# Tuning a minibinder against a DUF4065 domain-containing protein

The target was a DUF4065 domain-containing protein from Lactobacillaceae, or possibly one domain of it: MLDVFEIVNWLRVKNYDDLKQGKSHRELTQLRTMKLLYYMQAASLVVRQEPLFSAPIKAWKYGPVVAAVHGRYNGHREIVGTISQKDRNDFAKIQNIPSIAALSNKICVTYHNTNDSELVSHTYNEMPWQVADQSTEITKH

The starting binder had 83 residues: SDDDDRIIIRFRFRRVGDDDWELTITVRYRDDDGRLQTRSRTFDGPTVERVGDRDDPRYLVRANIGPDPDPANPFPVELPDDN

Backbone model:
């Protein structure tokens, strides 16, 4: 189990390198980071049978939020900035855990072409329809 | 898209009592051996409450999907004015 900031620093380093290599054209935002953390935690609980991190995820007006991460980057839409040696050490730590690195990379690939507003809409549309059906499951796909 | 590199995650809430809900998370992915895997896990105890004003309703979802979740701090919705 990891410190949630080790995962955030992995995302920051990956996005920084992707920007430098032309693989991405947009700096990672706080909002997008929250959605990716939510999906990573959900996937870990099912695929690995273990939580990825212990920090709580709270449901907020615009979807899931990790309060500690929000507090650290409060007032900042983008969170990458400059990349320190500590950030690179956190990146390397995750790369040395193949099951976590594989899961984290799959999440990034899956949502690479999904913009921030689509991520918000996805969360909104999925939850109300699934909760409303008491006698039968409503599938959106 | 390349399905081999993607992971599909679906969330399903199912009512099981008056104020009692299940959350089922289903994940489809390819493992390290290239085999297609579909796995599901069901969590007890999410609650969904309608909160906020009549003209601006919001939904409070409380779910124990973290490690050893604290019943006093499950998965709550916070108000926009965070003090």
């Amino acid at each position: 189990m990891l410190d949630v900031f080790e995962i955030v620093n992995w995302l920051r380093v990956k996005n920084y390198d992707d920007l430098k290599q032309g693989k991405s054209h947009r700096e990672l935002t706080q909002l997008r980071t929250m959605k990716l953390l939510y999906y990573m935690q959900a996937a870990s609980l099912v695929v690995r049978q273990e939580p990825l991190f212990s920090a709580p995820i709270k449901a907020w007006k615009y979807g899931p939020v990790v309060a500690a991460v929000h507090g650290r980057y409060n007032g900042h839409r983008e969170i990458v900035g400059t990349i320190s040696q500590k950030d690179r050490n956190d990146f390397a730590k995750i790369q040395n855990i193949p099951s976590i690195a594989a899961l984290s990379n799959k999440i990034c690939v899956t949502y690479h072409n999904t913009n921030d507003s689509e991520l918000v809409s996805h969360t909104y549309n999925e939850m109300p329809w699934q909760v409303a059906d008491q006698s039968t499951e409503i599938t959106k796909h | 898209s390349d399905d081999d590199d993607r992971i599909i995650i679906r969330f399903r809430f199912r009512r099981v009592g008056d104020d009692d809900w299940e959350l089922t998370i289903t994940v489809r992915y390819r493992d390290d051996d290239g085999r297609l895997q579909t796995r599901s896990r069901t969590f007890d105890g999410p609650t969904v409450e309608r909160v906020g004003d009549r003209d601006d309703p919001r939904y409070l979802v409380r779910a124990n999907i973290g490690p050893d979740p604290d019943p006093a701090n499950p998965f709550p919705v916070e108000l926009p004015d965070d003090n």

The site centred on a largely hydrophobic helix of the target, carrying Tyr38, Tyr39, Ala42, Leu45, Val46 and Val47. The binder's strands lay against it, while its N-terminal loop met another target helix at Lys106, Ile107, Val109 and Thr110.

All structures here were predicted, and each mutation's effect was inferred from those predictions rather than measured. Each step mutated the parent sequence, meaning the best binder so far, and only improvements were carried forward.

## Step 1: Phe13Leu and Pro57Ile

Binder Phe13, on strand 1, rested against target Met127, while the binder's loop residue Pro57 had no stable contact. Computed binding went up, and both mutations were kept.

Leu13 only grazed target Val131, and binder Ile57 found no steady partner. The binder shifted, bringing its Leu60 onto target Ala59, its Phe75 onto target Gln41, and its Arg41 into a hydrogen bond with the backbone of target Gln49. Better seating may explain the gain, but neither mutation can be credited alone.

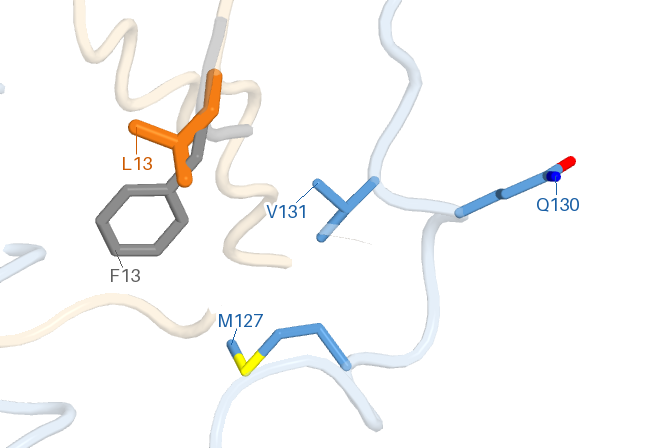
Phe13Leu, with the old side chain in gray, the new one in orange, and target Met127, Gln130 and Val131 in blue. Each close-up shows one of several predicted models, with close polar atoms joined by dashes; the discussion ignores those that don't recur across predictions.

## Step 2: Ala72Trp

Ala72, in a binder loop, lightly brushed target Pro56. Tryptophan was predicted to be tolerated. Despite a shift in pose, it made the same marginal contact, so the large ring apparently found nowhere to bury itself.

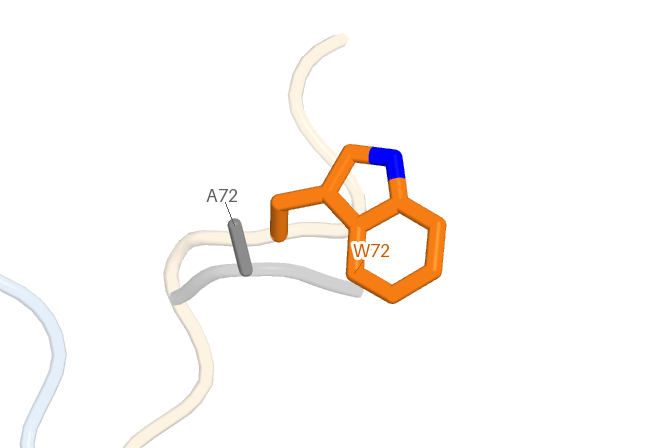
Ala72Trp, with no target residue close enough to be drawn.

## Step 3: Tyr29Asp

On binder strand 2, Tyr29 lay against target Val47 and Lys106. Computed binding held steady with aspartate. Asp29 gave up Val47 but formed a salt bridge with Lys106, and binder Arg39 moved against Val47. These gains may have offset the lost aromatic packing.

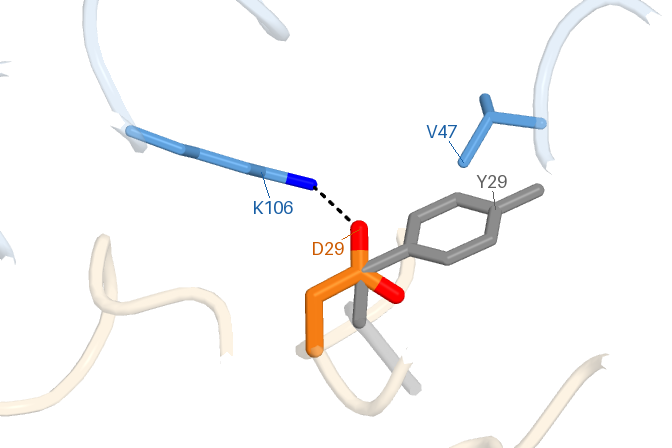
Tyr29Asp beside target Val47 and Lys106.

## Step 4: Arg41Glu and Pro76Met

Binder Arg41, on strand 3, hydrogen-bonded to the target backbone at Leu45 and Gln49 and leaned on Val46. Binder Pro76, on strand 6, made a backbone hydrogen bond to target Tyr38 and contacted Ile57, Ala59 and Tyr124. The pair of mutations was predicted to be damaging.

Glu41 still reached Val46 and Gln49 but lost the Leu45 bond, while Met76 merely skimmed target Ile57. Glutamate cannot donate to a backbone carbonyl, and methionine lacks proline's rigidity, so either could have contributed.

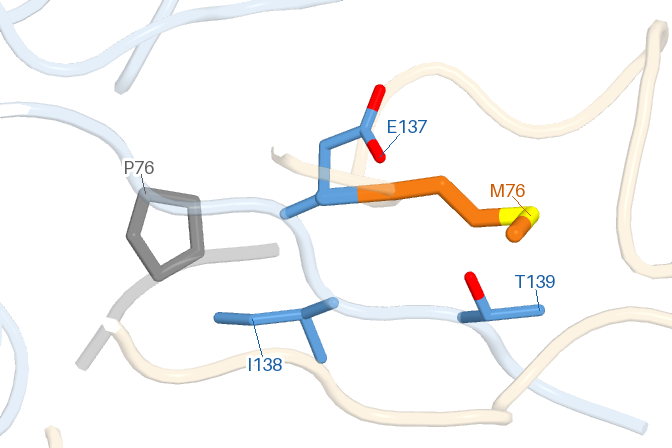
Pro76Met, with the old binder laid onto the new pose and target Glu137, Ile138 and Thr139 drawn.

## Step 5: Pro74Gln

Pro74, on binder strand 6, sat at the fringe of target Pro56 and Ile57. Glutamine was predicted to be advantageous and joined the parent sequence.

Gln74 hardly touched target Ile57. In the shifted pose, binder Ala72 settled on target Pro56, while binder Ile25 left target Ala42. These contacts do not clearly explain the gain, though a less constrained backbone may have helped.

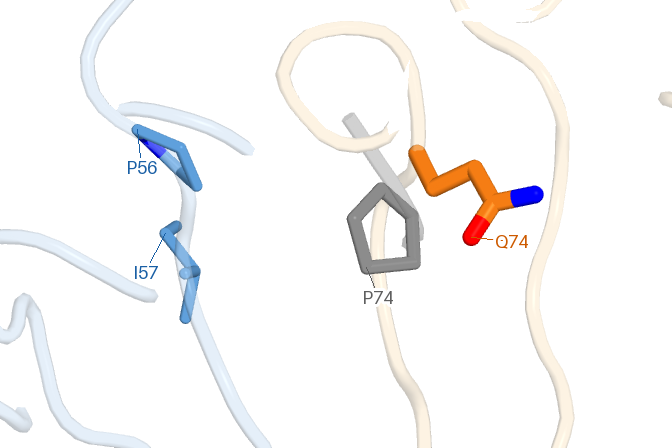
Pro74Gln near target Pro56 and Ile57.

## Step 6: Ser40Glu and Phe75Leu

Binder Ser40, on strand 3, just reached target Val46, whereas binder Phe75 nestled among target Tyr38, Gln41, Ala42, Leu45 and Ile57. Computed binding went down.

Leu75 retained only Tyr38, and new contacts elsewhere did not compensate. The smaller side chain probably underfilled the space the ring had occupied, although Ser40Glu was not tested separately.

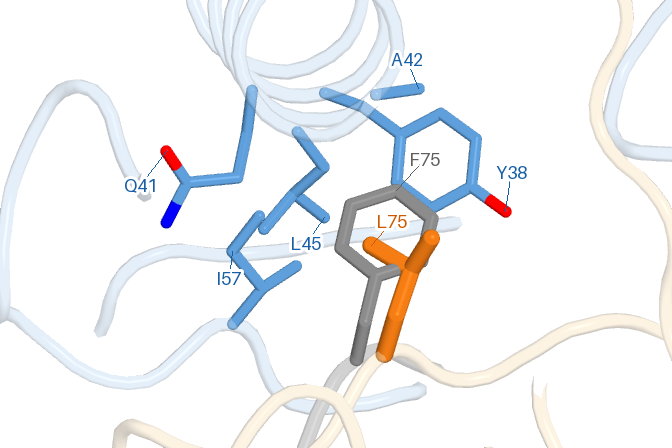
Phe75Leu among target Tyr38, Gln41, Ala42, Leu45 and Ile57.

## Step 7: Gln74Ile and Val77Trp

Both of these strand 6 residues met the target only lightly, Gln74 at Ile57 and Val77 at Tyr38 and Tyr124. Together, the mutations were predicted to be damaging.

Ile74 stayed peripheral, while Trp77 pressed against target Tyr38, Met127 and Pro128. However, binder Pro76 lost its hydrogen bond to Tyr38, and binder Phe75 and Leu60 lost packing. The added bulk may have displaced more useful neighbours.

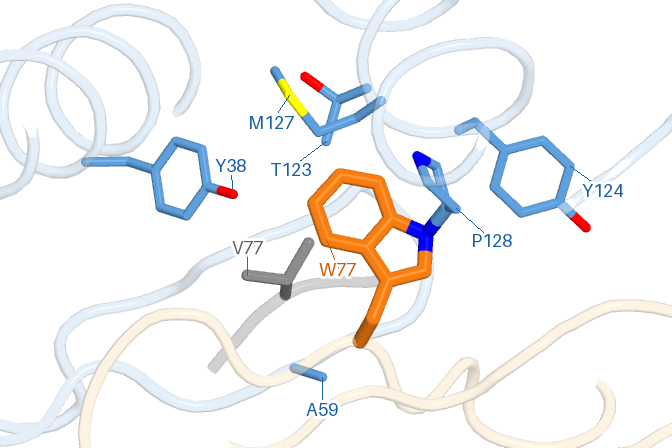
Val77Trp with target residues including Tyr38, Tyr124, Met127 and Pro128.

## Step 8: Leu13Ile

By now, binder Leu13 had no consistent target contact. Isoleucine left computed binding essentially unchanged. It found no partner either, consistent with similar aliphatic side chains being interchangeable here.

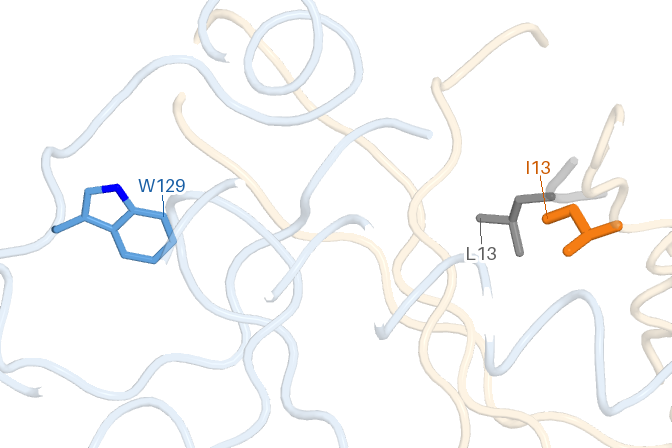
Leu13Ile with target Trp129.

## Step 9: Val27Leu and Arg39Val

Binder Val27, on strand 2, sat on target Val46 and Val47, which binder Arg39 brushed from strand 3. The combination was predicted to be tolerated. Leu27 additionally reached target Ala43, and Val39 rested on Val46. This hydrophobic patch was perhaps already adequately covered.

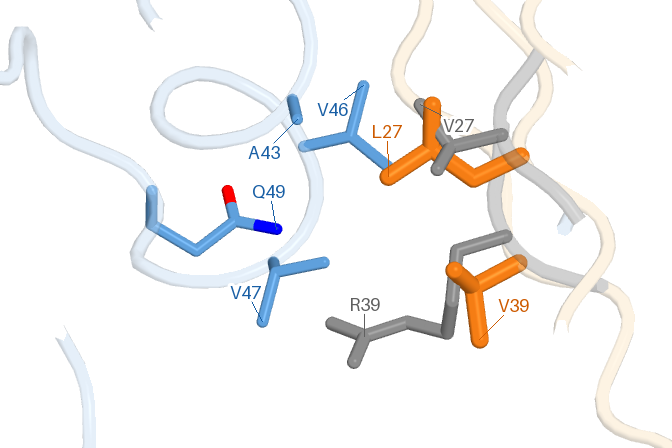
Val27Leu and Arg39Val with target Ala43, Val46, Val47 and Gln49.

## Step 10: Ile9Met and Thr26Met

Ile9, on binder strand 1, contacted target Tyr39 and Ala43, while Thr26, on strand 2, had no regular partner. Computed binding stayed level. Met9 added target Ala42 and Met26 reached target Trp129, but the cost of ordering flexible methionines may have cancelled the extra packing.

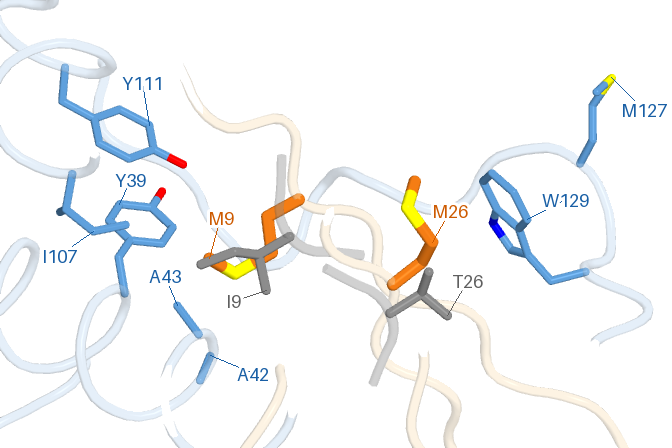
Ile9Met and Thr26Met with target residues including Tyr39, Ala42, Ala43 and Trp129.

## Step 11: Arg12Val and Arg14His

Neither arginine, both on binder strand 1, engaged the target steadily. Replacing them was predicted to be tolerated. Val12 met target Trp129, and His14 grazed target Ala132, which gained backbone hydrogen bonds with binder Leu13 and Arg15. Why these additions brought no benefit is unclear.

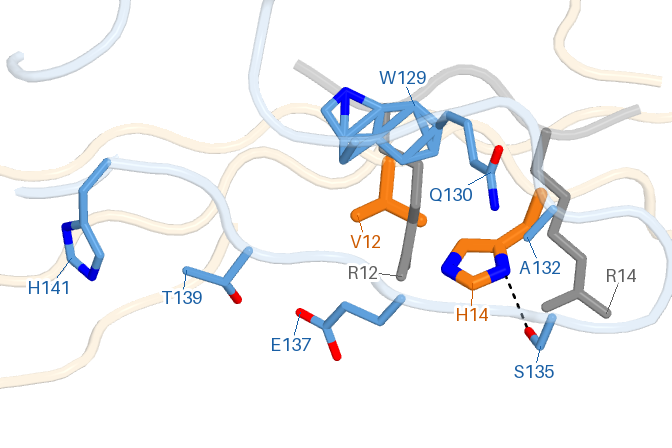
Arg12Val and Arg14His with target residues including Trp129, Gln130 and Ala132.

## Step 12: Ile7Lys and Arg41Phe

In the binder's N-terminal loop, Ile7 tucked against target Lys106 and Ile107 and made a backbone hydrogen bond to Thr110. Binder Arg41 bonded to the backbone of target Leu45 and touched Val46. Computed binding went down sharply.

No reliable pose emerged, so new contacts could not be assigned. Lysine plausibly put charge into a nonpolar contact beside target Lys106, while phenylalanine could not supply arginine's hydrogen bond. Either or both could be responsible.

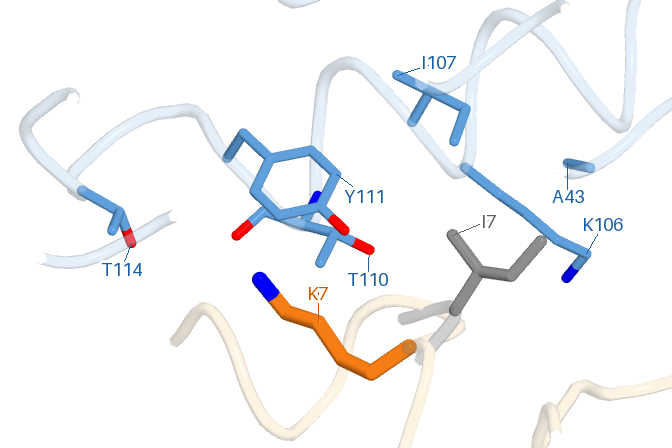
Ile7Lys laid onto the earlier design's pose, with target residues including Lys106, Ile107 and Thr110.

## Step 13: Leu13Tyr

Binder Leu13 still lacked a steady target partner. Tyrosine was predicted to be damaging. The pose moved and Tyr13 made no stable contact, leaving no direct explanation. Read alongside steps 1 and 8, this suggested that the position suited aliphatic side chains better than aromatic ones.

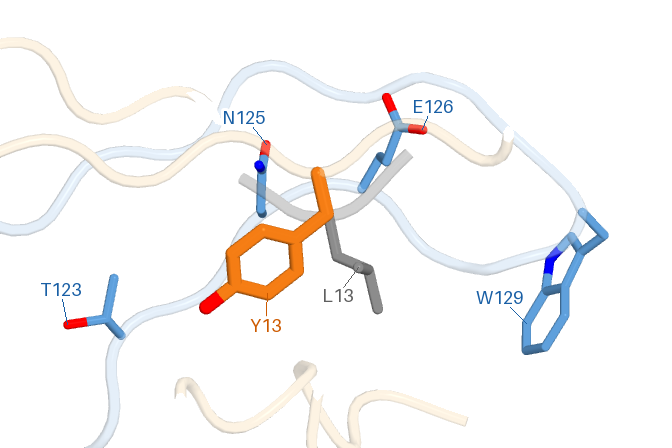
Leu13Tyr with target Thr123, Asn125, Glu126 and Trp129.

## Step 14: Asp81Ile

Asp81, in the binder's C-terminal loop, had no persistent target contact. With isoleucine, computed binding went up, and this variant became the parent sequence.

Ile81 had no steady partner either, so the effect was probably indirect. As the pose adjusted, binder Arg6 and Arg39 gained hydrogen bonds to the target backbone at Thr110 and Val47, respectively, while binder Ala72 left target Pro56.

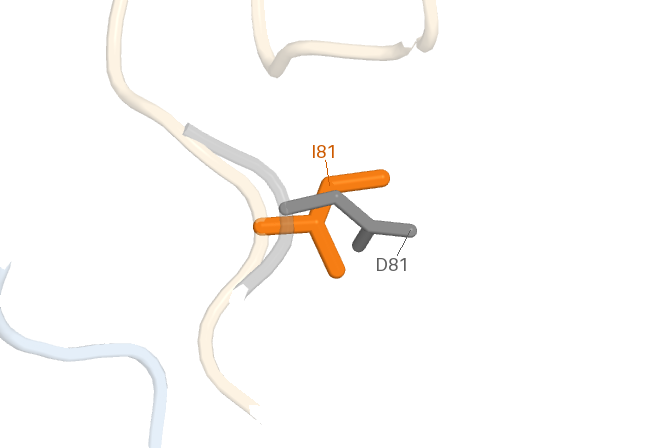
Asp81Ile, with the old binder laid onto the new pose and no target residue near enough to draw.

## Step 15: Arg12Glu and Arg39Val

Binder Arg12 skimmed target Met127, Gln130 and Glu137, and binder Arg39 bonded to the backbone of target Val47. The pair was predicted to be tolerated. Glu12 had no lasting contact, while Val39 lay against target Val46, possibly making up for the lost hydrogen bond.

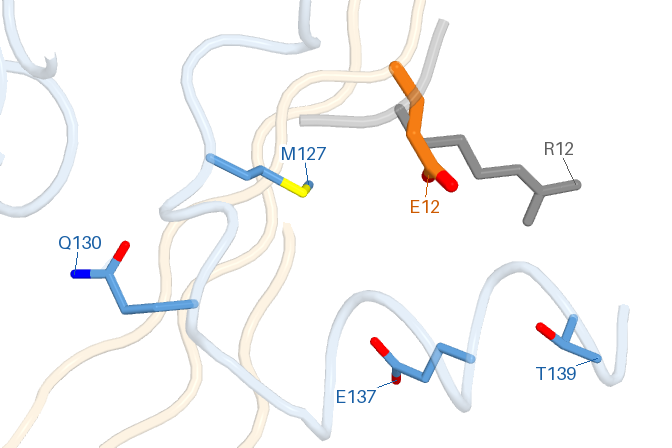
Arg12Glu with target Met127, Gln130, Glu137 and Thr139.

## Step 16: Arg6Lys

The binder's loop residue Arg6 rested on target Thr110 and hydrogen-bonded to its backbone. Lysine made no appreciable difference to computed binding. It kept the packing without the bond, suggesting that the bond mattered little.

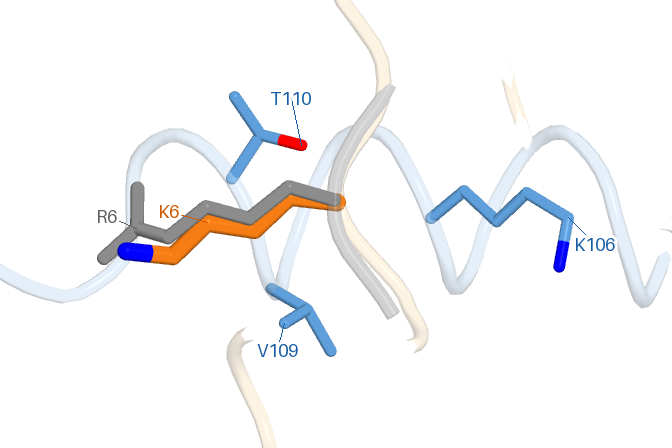
Arg6Lys beside target Lys106, Val109 and Thr110.

## Step 17: Ile65Leu

Ile65, in a binder loop, contacted target Leu45 and Pro51. Leucine was predicted to be tolerated. It lost Pro51 but held Leu45, which apparently sufficed, even though binder Arg39 lost its bond to target Val47.

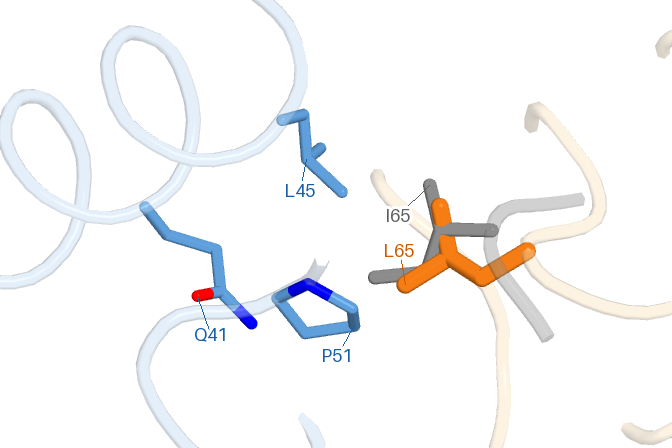
Ile65Leu near target Gln41, Leu45 and Pro51.

## Step 18: Arg39Glu

In the parent sequence, Arg39 hydrogen-bonded to the backbone of target Val47. Computed binding stayed about the same after the charge reversal. Glu39 only brushed target Val46 and Val47, so neither the bond nor the positive charge seemed essential.

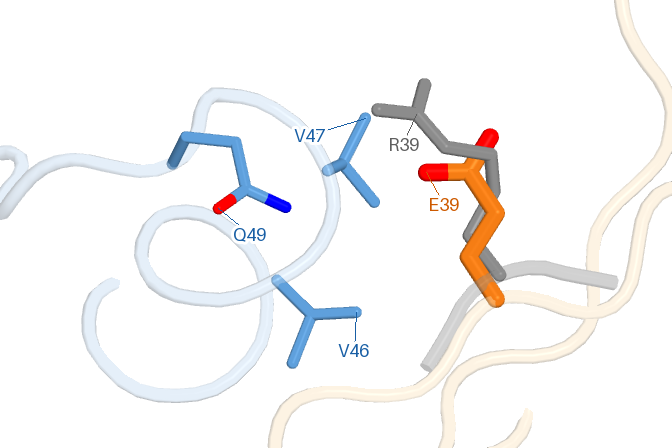
Arg39Glu with target Val46, Val47 and Gln49.

## What this target wants from a binder

The best design came from step 14 and carried Phe13Leu, Pro57Ile, Pro74Gln and Asp81Ile: SDDDDRIIIRFRLRRVGDDDWELTITVRYRDDDGRLQTRSRTFDGPTVERVGDRDDIRYLVRANIGPDPDPANQFPVELPIDN

Its computed binding was far better than that of the start, and its interface was confidently predicted. None of the retained side chains packed firmly against the target, so they probably acted through the binder's shape or seating.

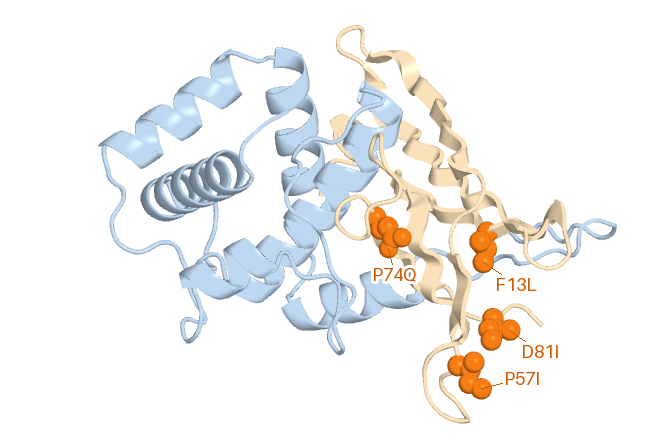
The final complex, with the target pale blue, the binder pale orange and side chains that differ from the start as orange spheres.

The predictions favor hydrophobic cover of the target helix from Tyr38 to Val47, supplied by binder Ile9, Phe11, Ile25, Val27, Phe43, Ile65 and Phe75. They also favor keeping a nonpolar residue at binder position 7, arginine at 41, an aromatic ring at 75, and proline at 76 with its backbone bond to target Tyr38, although that evidence came from paired mutations.

Binder positions 9, 27 and 65 accepted similar hydrophobic residues, and 12, 29 and 39 accepted changes in charge. At the margins, the predictions favor an aliphatic residue at 13, glutamine over proline at 74, and isoleucine over aspartate at 81. They argue against tyrosine at 13 and, less certainly, against charge at 7 or bulk at 77 that disturbs the neighbouring contacts.